Scientist: The target is D,D-heptose 1,7-bisphosphate phosphatase from Chloroflexota: MGAIFLDRDGVINENRTDHVKSWEEFVFLPGALTALRWLNLAGFRIFIVTNQAVIGRNIVSVQTVEEIHGRMLVQIARQGGQIHDIRYCPHASDANCDCRKPRPGMLRDLAQRWGVNLSRSYMIGDAWTDIAAGRAAGTHSILVRTGRGAQHATLPETQQHPPDYVANDLMGAVAWLLHQEQRTLVQPEDAQPLLVRQVGLAPSYSVGM

The starting design is a 66-residue minibinder: MLTLEEKIILLIEHIFIELGLPVEETEEKRKEIKKEVLEKASNYEEALKILKEIKKELKKEVEKRR

Here is the predicted structure of the unmutated complex.
């Protein structure tokens, strides 16, 4: 059974160039909580995979990151979402770890732990490193234009190995994904399967090239 | 648990995907359609009726450009 893997910064919450260092600096993006609820209502397991080099750089403690995540999870739950598990990479960017995106270690660890079929899964992120991590793990991928995504959509790394879809934000990504997976939460007026149109005809991404 | 507005958002998105209309280039149009439907409909059944007519109009526009 496939799952949804999400980056945190620039997807769920506003990306900060000076990093999210406290709960006060954690601000949900418009529509993010709604999108998480839609995924839960559709029966998806949702995982977060996030690079948190601030820990290895001694900018923010592990305790602080986990406190931020605890408060984030409370707000997600209050709005009807459900995060099944979180993985974060605490290493500085110059560490030779297996978990920091674009390496697939966090996705593979979650898949092994929870019995996730990665080939049926989606990685949603705002950076080329998210797309690369998903590709290396064998997932489908969606780039959102929030956070760094509009800029990253034009990078050579992205254009050589494009995501399956480019959405304006997480709500757009989830709505597209629900259609692709035939997990409609509403009855479209033409309720015919779109398999021919969605599988064979729609481009896998619409990067604003 | 979906609100009426959320149901309308999803219905509009699915209509545009089905018709092959690009999501990125149509965001403002989809917001206009959402506003129109919310102004005219007070429940899901009324929203579906309005969106069925809007879909027919959009389909004619797509076919005219082919």
């Amino acid at each position: 059974m496939g799952a949804i893997f999400l980056d945190r910064d620039g997807v769920i919450n506003e990306n900060r160039t000076d990093h999210v260092k406290s709960w006060e600096e954690f601000v949900f993006l418009p529509g993010a909580l709604t999108a998480l609820r839609w995924l839960n209502l559709a029966g998806f397991r949702i995982f977060i995979v996030t690079n948190q080099a601030v820990i290895g750089r001694n900018i923010v403690s592990v305790q602080t990151v986990e406190e931020i995540h605890g408060r984030m999870l409370v707000q997600i739950a209050r709005q009807g979402g459900q995060i099944h598990d979180i993985r974060y990479c605490p290493h500085a960017s110059d560490a030779n770890c297996d978990c920091r995106k674009p390496r697939p270690g966090m996705l593979r660890d979650l898949a092994q732990r929870w019995g996730v079929n990665l080939s049926r899964s989606y990685m949603i992120g705002d950076a080329w490193t998210d797309i690369a991590a998903g590709r290396a793990a064998g997932t489908h991928s969606i780039l959102v234009r929030t956070g760094r995504g509009a800029q990253h959509a034009t990078l050579p790394e992205t254009q050589q190995h494009p995501p399956d879809y480019v959405a304006n934000d997480l709500m757009g990504a989830v709505a597209w994904l629900l259609h692709q997976e035939q997990r409609t939460l509403v009855q479209p007026e033409d309720a015919q399967p779109l398999l021919v149109r969605q599988v064979g005809l729609a481009p896998s991404y619409s990067v604003g090239m | 648990m979906l609100t009426l507005e959320e149901k309308i958002i999803l219905l509009i998105e699915h209509i545009f995907i089905e018709l092959g209309l690009p999501v990125e280039e149509t965001e403002e149009k989809r917001k206009e359609i959402k506003k129109e439907v919310l102004e005219k409909a007070s429940n899901y059944e009324e929203a579906l009726k309005i969106l069925k007519e809007i879909k027919k109009e959009l389909k004619k526009e797509v076919e005219k450009r082919r």

What does the site look like?

Colleague: The target's helices supply Arg37, Trp38, Ala175, Trp176 and His179, and its loops add Asn168 and the stretch from Thr184 to Glu189. All structures and outcomes here come from computation, not measurement. The starting design, our first reference, has no reliable placement on the target.

Scientist: What does Lys7→Arg do in the binder's first helix?

Colleague: It ranks lower. Arginine keeps the positive charge on a broader group, but neither version docks convincingly, so contacts cannot explain the drop.

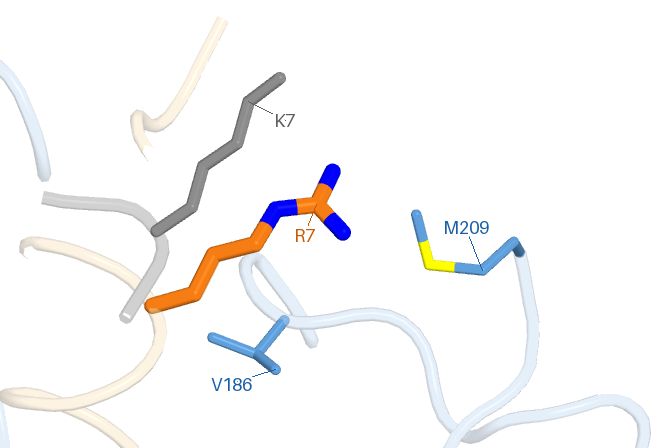
Lys7→Arg, with the old side chain gray, the new one orange, and target Val186 and Met209 blue. In every panel, a dashed line is a polar contact in that particular model; the text follows the consensus of the predictions, so the two can differ.

Scientist: And Glu6→Ser/Leu51→Lys, in the first and third helices?

Colleague: That is a poorer predicted binder. It removes an acid and trades a hydrophobic side chain for a positive one, with the placement still uncertain.

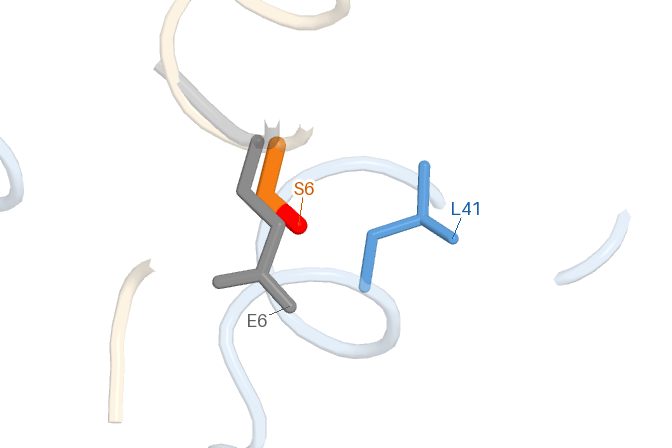
Glu6→Ser near target Leu41, with the old binder overlaid on the new pose.

Scientist: What about Leu2→Tyr/Lys7→Arg/Glu27→Tyr?

Colleague: This also ranks below the start. Aromatic rings in the binder's opening loop and second helix, together with the arginine, produce no dependable pose.

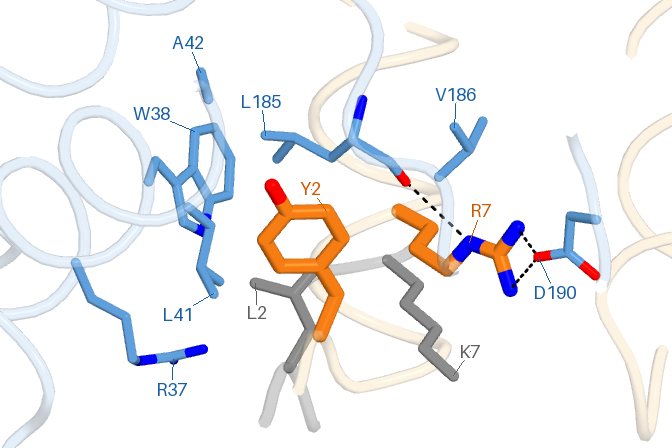
Leu2→Tyr/Lys7→Arg, with target residues including Arg37, Trp38, Leu185 and Val186.

Scientist: How does Glu6→Lys fare alone?

Colleague: It is expected to be a weaker binder. Reversing this first-helix charge leaves the docking unresolved and the reason unclear.

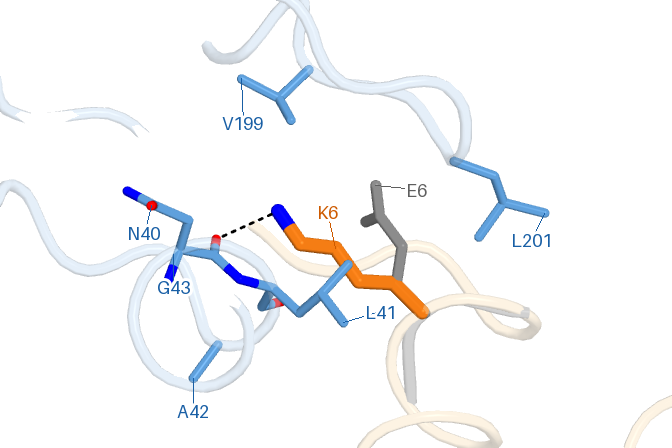
Glu6→Lys near target Asn40, Leu41 and Leu201, with the old binder overlaid on the new pose.

Scientist: Next comes Lys7→Leu/Leu10→His/Tyr44→Trp.

Colleague: The combination ranks lower. The first helix gains a leucine at one position and loses one at another, while the third gets a larger ring. There is no trustworthy interface to interpret.

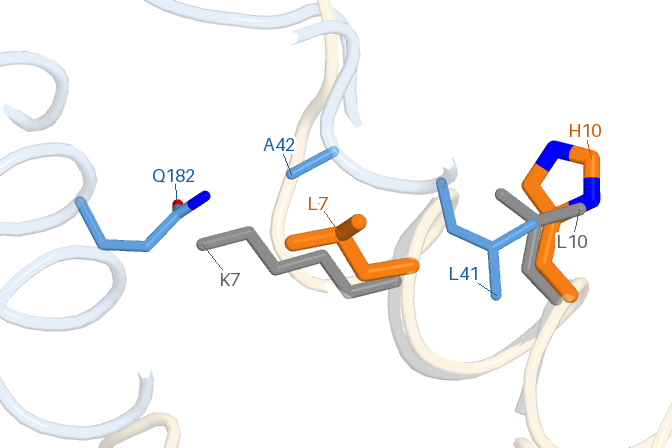
Lys7→Leu/Leu10→His near target Leu41, Ala42 and Gln182, with the old binder overlaid on the new pose.

Scientist: And Leu11→Glu/Val23→Leu/Lys52→Arg, one in each helix?

Colleague: It is a poorer predicted binder, so the start remains the reference. An acid replaces a hydrophobic residue alongside two conservative swaps, and no clear pose emerges.

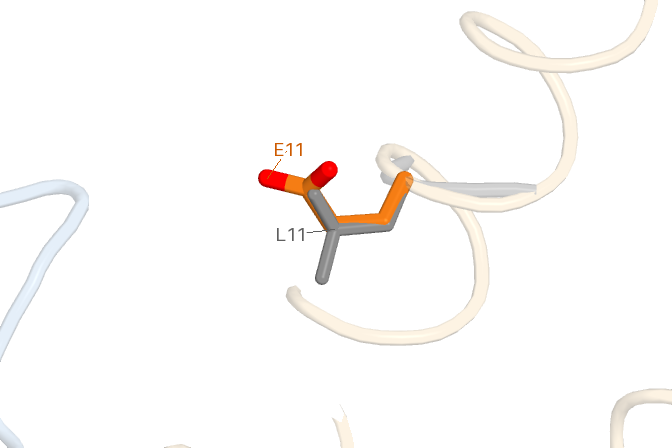
Leu11→Glu, with the old binder overlaid on the new pose and no target residue close enough to draw.

Scientist: What about Leu11→Met/His14→Phe/Glu24→Ala?

Colleague: That ranks far higher and becomes the reference. The binder now has a defined pose. On its first helix, Met11 rests against target Val186, and Phe14 sits among target Ala175, His179, Thr184 and Val186. Ala24, on the second helix, grazes target Asn168. Phenylalanine plausibly suits that partly nonpolar patch better than the more polar histidine, but the mutations arrive together, so none can take sole credit.

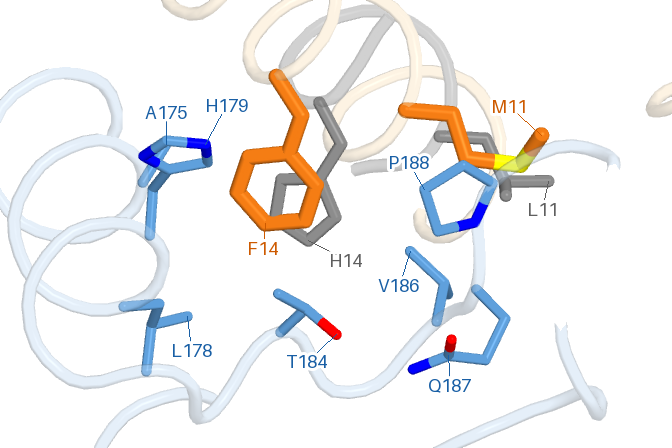
Leu11→Met/His14→Phe, with target residues including Ala175, His179, Thr184 and Val186.

Scientist: From there, what does Leu10→Pro/Lys52→Tyr do?

Colleague: It is predicted to destabilize the complex greatly. In the reference, binder Leu10 nestles against target Trp38, Ala175, Leu185 and Val186, while binder Lys52 lies against target Glu189. The variant has no reliable pose. Proline lacks the backbone hydrogen a helix needs and may distort this one, though the tyrosine could contribute.

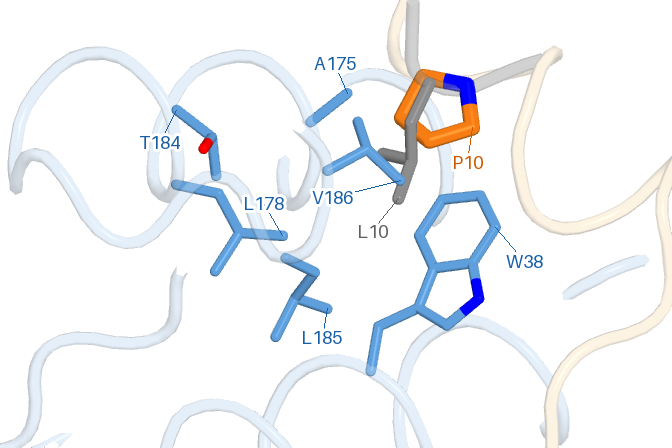
Leu10→Pro overlaid on the earlier pose, with target residues including Trp38, Ala175, Leu185 and Val186.

Scientist: And Glu27→Lys, in the second helix?

Colleague: It ranks far lower. The glutamate hydrogen-bonds to target Asn168, and with lysine the whole placement becomes uncertain. A carboxylate accepts hydrogen bonds whereas charged lysine only donates them, which suggests that an acceptor matters here.

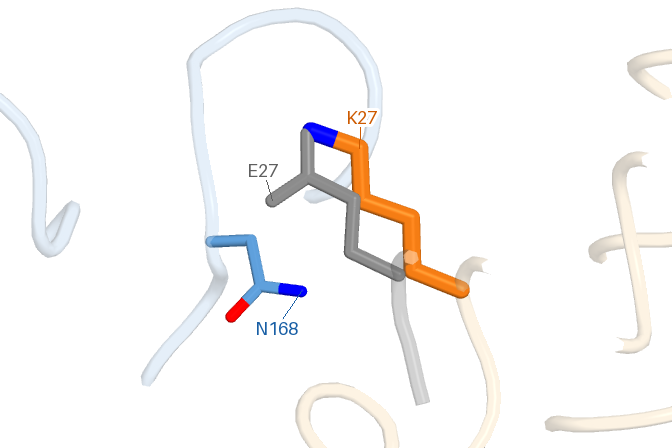
Glu27→Lys beside target Asn168.

Scientist: How does Leu10→Lys/Glu18→Thr/Leu48→Val compare?

Colleague: It is expected to be a much weaker binder. The defined pose disappears, and with it binder Leu10's packing, Glu18's hydrogen bond to target His179, and third-helix Leu48's contact with target Pro188. Putting a charge in Leu10's hydrophobic seat is probably costly, but this round does not isolate that.

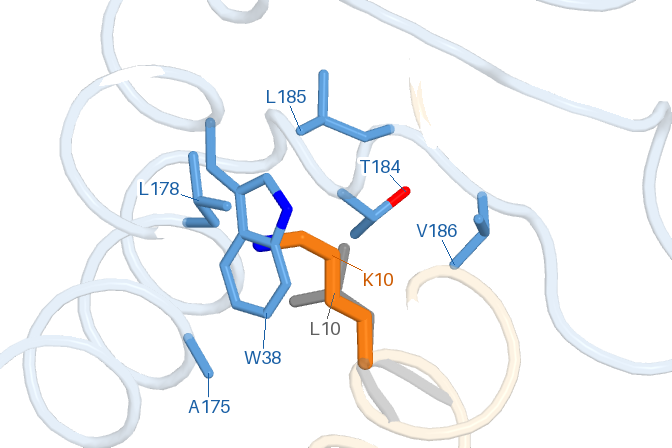
Leu10→Lys overlaid on the earlier pose, with target residues including Trp38, Ala175, Leu185 and Val186.

Scientist: What happens with Glu6→Trp?

Colleague: The result is a far poorer predicted binder. The glutamate forms a salt bridge with target Arg37 and leans on Thr34 and Trp38. Tryptophan instead meets target Gly70 and Arg71 in a different pose. Losing the charge pair while adding bulk may dislodge the helix.

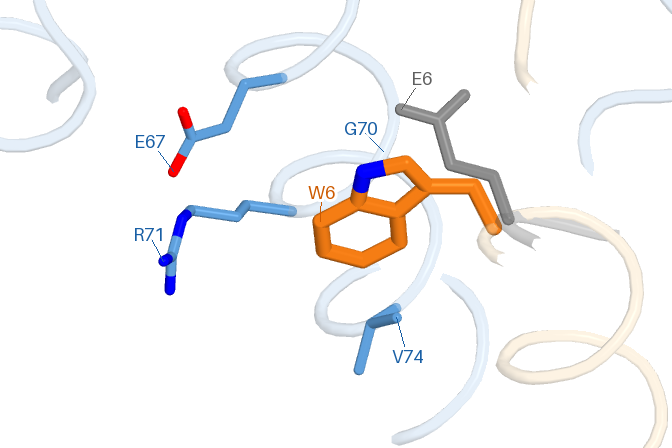
Glu6→Trp near target Glu67, Gly70, Arg71 and Val74, with the old binder overlaid on the new pose.

Scientist: And Lys7→Gln, one position along?

Colleague: It is predicted to stabilize the complex and is carried forward. Both side chains lie against target Val186, so the contacts do not explain the gain. A neutral amide may be easier to accommodate than a charge beside that nonpolar residue.

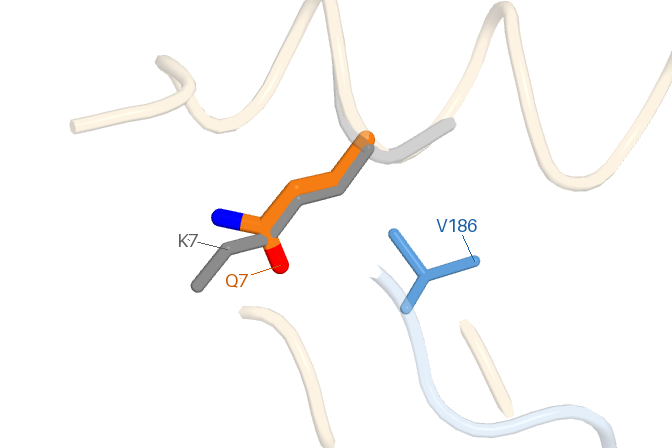
Lys7→Gln beside target Val186.

Scientist: What about Val23→Pro/Arg30→Lys in the second helix?

Colleague: The pair ranks higher and joins the reference. Binder Val23 only brushes target Tyr165 and Asn168, whereas Pro23 makes a backbone hydrogen bond to Asn168. Binder position 30 skims that asparagine before and after. Proline's rigid ring may hold the backbone in a useful orientation, although its effect cannot be separated from the lysine's.

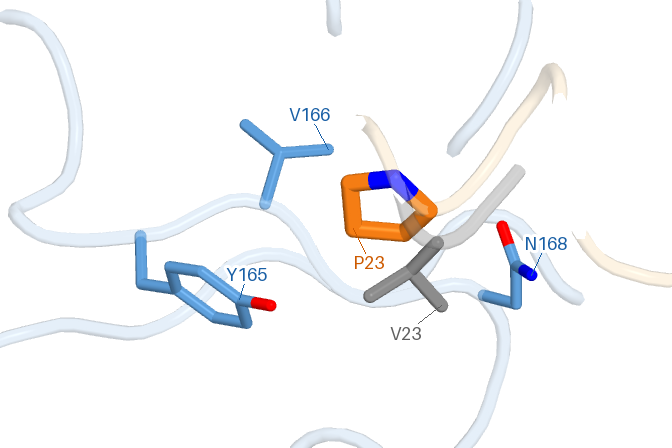
Val23→Pro with target Tyr165, Val166 and Asn168.

Scientist: How does Met11→Tyr/Lys55→Asn fare?

Colleague: It is expected to be a weaker binder. Methionine's packing against target Val186 gives way to glancing tyrosine contacts with Val186 and Pro188. On the third helix, Lys55's salt bridge to target Glu189 is lost, and asparagine finds no lasting partner. Either the stiffer ring or the missing charge could be responsible.

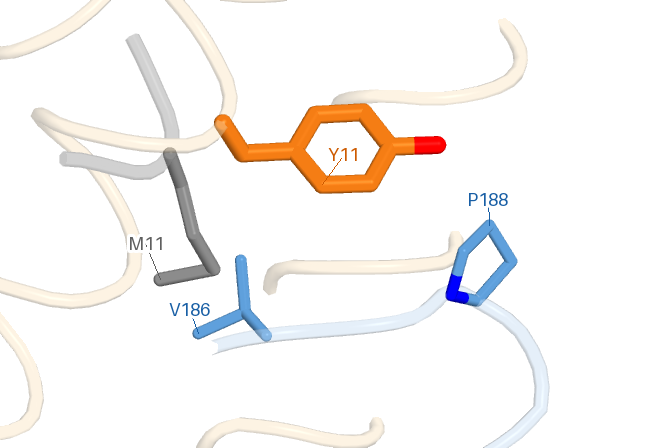
Met11→Tyr with target Val186 and Pro188.

Scientist: And Leu2→Asp, in the opening loop?

Colleague: That ranks far lower. Leucine lies against target Leu185, while aspartate makes no persistent contact. The pose shifts, and binder Met1 loses its backbone hydrogen bond to target Arg37, Met11 leaves target Val186, and Phe14 leaves target Thr184. The leucine pairing appears to pin this end of the binder, a job poorly suited to a short, charged side chain.

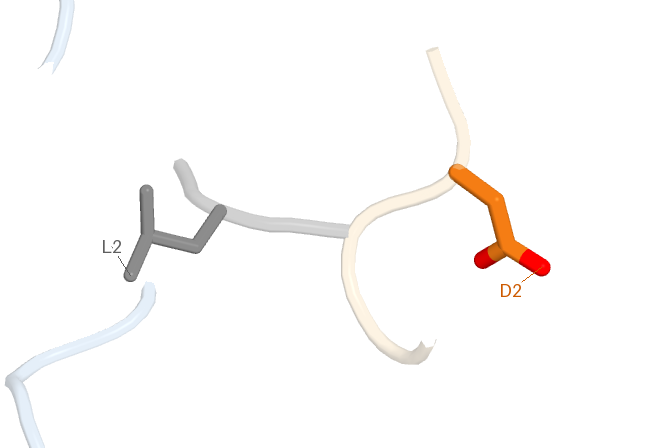
Leu2→Asp, with the old binder overlaid on the new pose and no target residue within drawing range.

Scientist: What does Leu10→Met/Glu13→Lys do in the first helix?

Colleague: It is predicted to destabilize the complex severely. The binder adopts another pose, where Met10 touches target Ala175 and His179 but lacks leucine's contacts with Trp38, Leu185 and Val186. Binder Glu13 rests on target Ala175, whereas Lys13 scarcely reaches target His179. The altered shape, the reversed charge or both may be the cause.

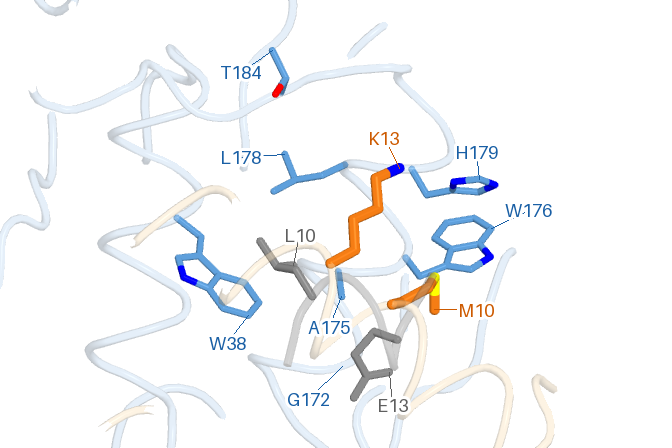
Leu10→Met/Glu13→Lys, with target residues including Trp38, Ala175, Trp176 and His179.

Scientist: What about Phe14→Gln?

Colleague: It is a poorer predicted binder. Glutamine keeps none of the ring's packing against target Ala175, His179, Thr184 and Val186. Binder Glu18 also loses its hydrogen bond and packing with His179, and binder Glu27 ends up near the like-charged target Asp169. This single mutation suggests that the large nonpolar ring both fills its patch and positions its neighbours.

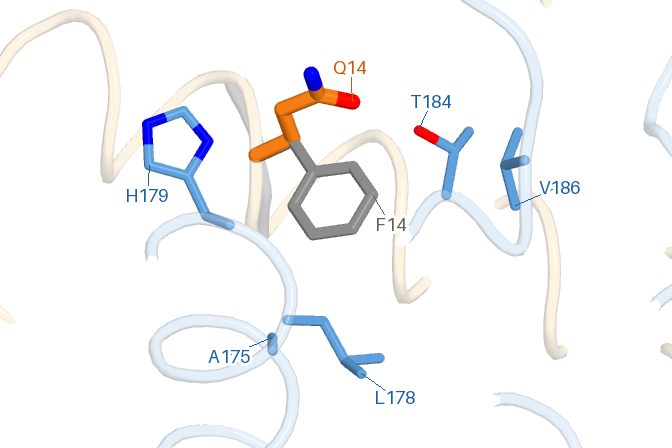
Phe14→Gln with target Ala175, Leu178, His179, Thr184 and Val186.

Scientist: And Lys55→Asn by itself?

Colleague: It ranks lower. The salt bridge to target Glu189 is replaced by a faint touch on target Leu201. As the pose shifts, binder Met11 leaves target Val186, and binder Tyr44 loses its packing against target Gln187 and its hydrogen bond to that residue's backbone. The long, positive lysine seems to tether the third helix to the target loop. Since this mutation is harmful alone, the earlier paired round does not establish that Met11→Tyr is.

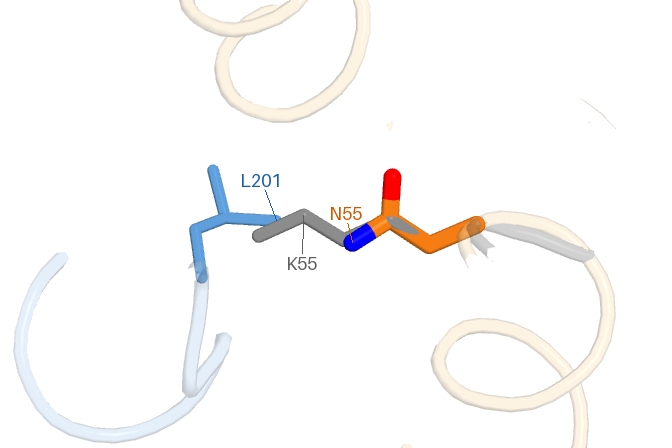
Lys55→Asn near target Leu201, with the old binder overlaid on the new pose.

Scientist: Which design is best overall?

Colleague: The one carrying Lys7→Gln/Leu11→Met/His14→Phe/Val23→Pro/Glu24→Ala/Arg30→Lys. It ranks far above the start and has a confidently predicted interface. Its sequence is: MLTLEEQIILMIEFIFIELGLPPAETEEKKKEIKKEVLEKASNYEEALKILKEIKKELKKEVEKRR

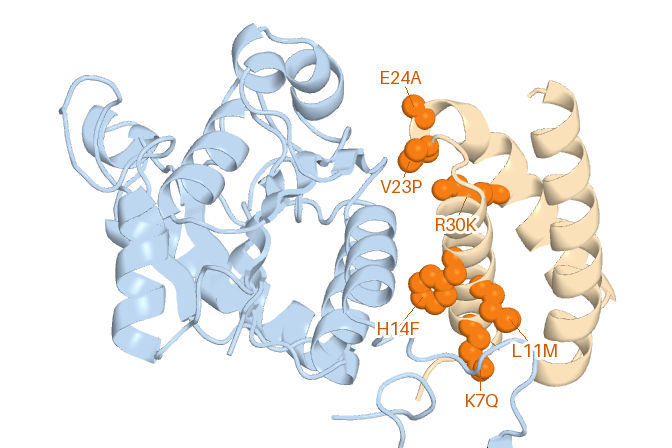
The whole final complex, with the target pale blue, the binder pale orange and side chains that differ from the start as orange spheres.

Scientist: So what does this target want from a binder?

Colleague: The predictions favor a hydrophobic face on the first helix. Leucine at 10 and phenylalanine at 14 cover the target surface around Trp38, Ala175, His179 and Val186. Binder Met11 and a neutral Gln7 flank Val186, and Leu2 in the opening loop meets target Leu185. Binder Ile9 and Ile17 extend the face to target Met171 and Trp176, though no round tests them.

Around that core, the predictions favor matched polar partners: an acid at binder position 6 for target Arg37, a hydrogen-bond acceptor at 27 for target Asn168, and a positive side chain at 55 for target Glu189. The backbone of binder Pro23 and Ala24 also bonds to Asn168, while binder Glu18 and Tyr44 bond to target His179 and Gln187, although their separate contributions are unresolved.

They disfavor aspartate at binder position 2, tryptophan at 6, glutamine at 14, lysine at 27 and asparagine at 55. Every replacement of Leu10 also ranks lower, always alongside other mutations, so keeping it is the cautious choice.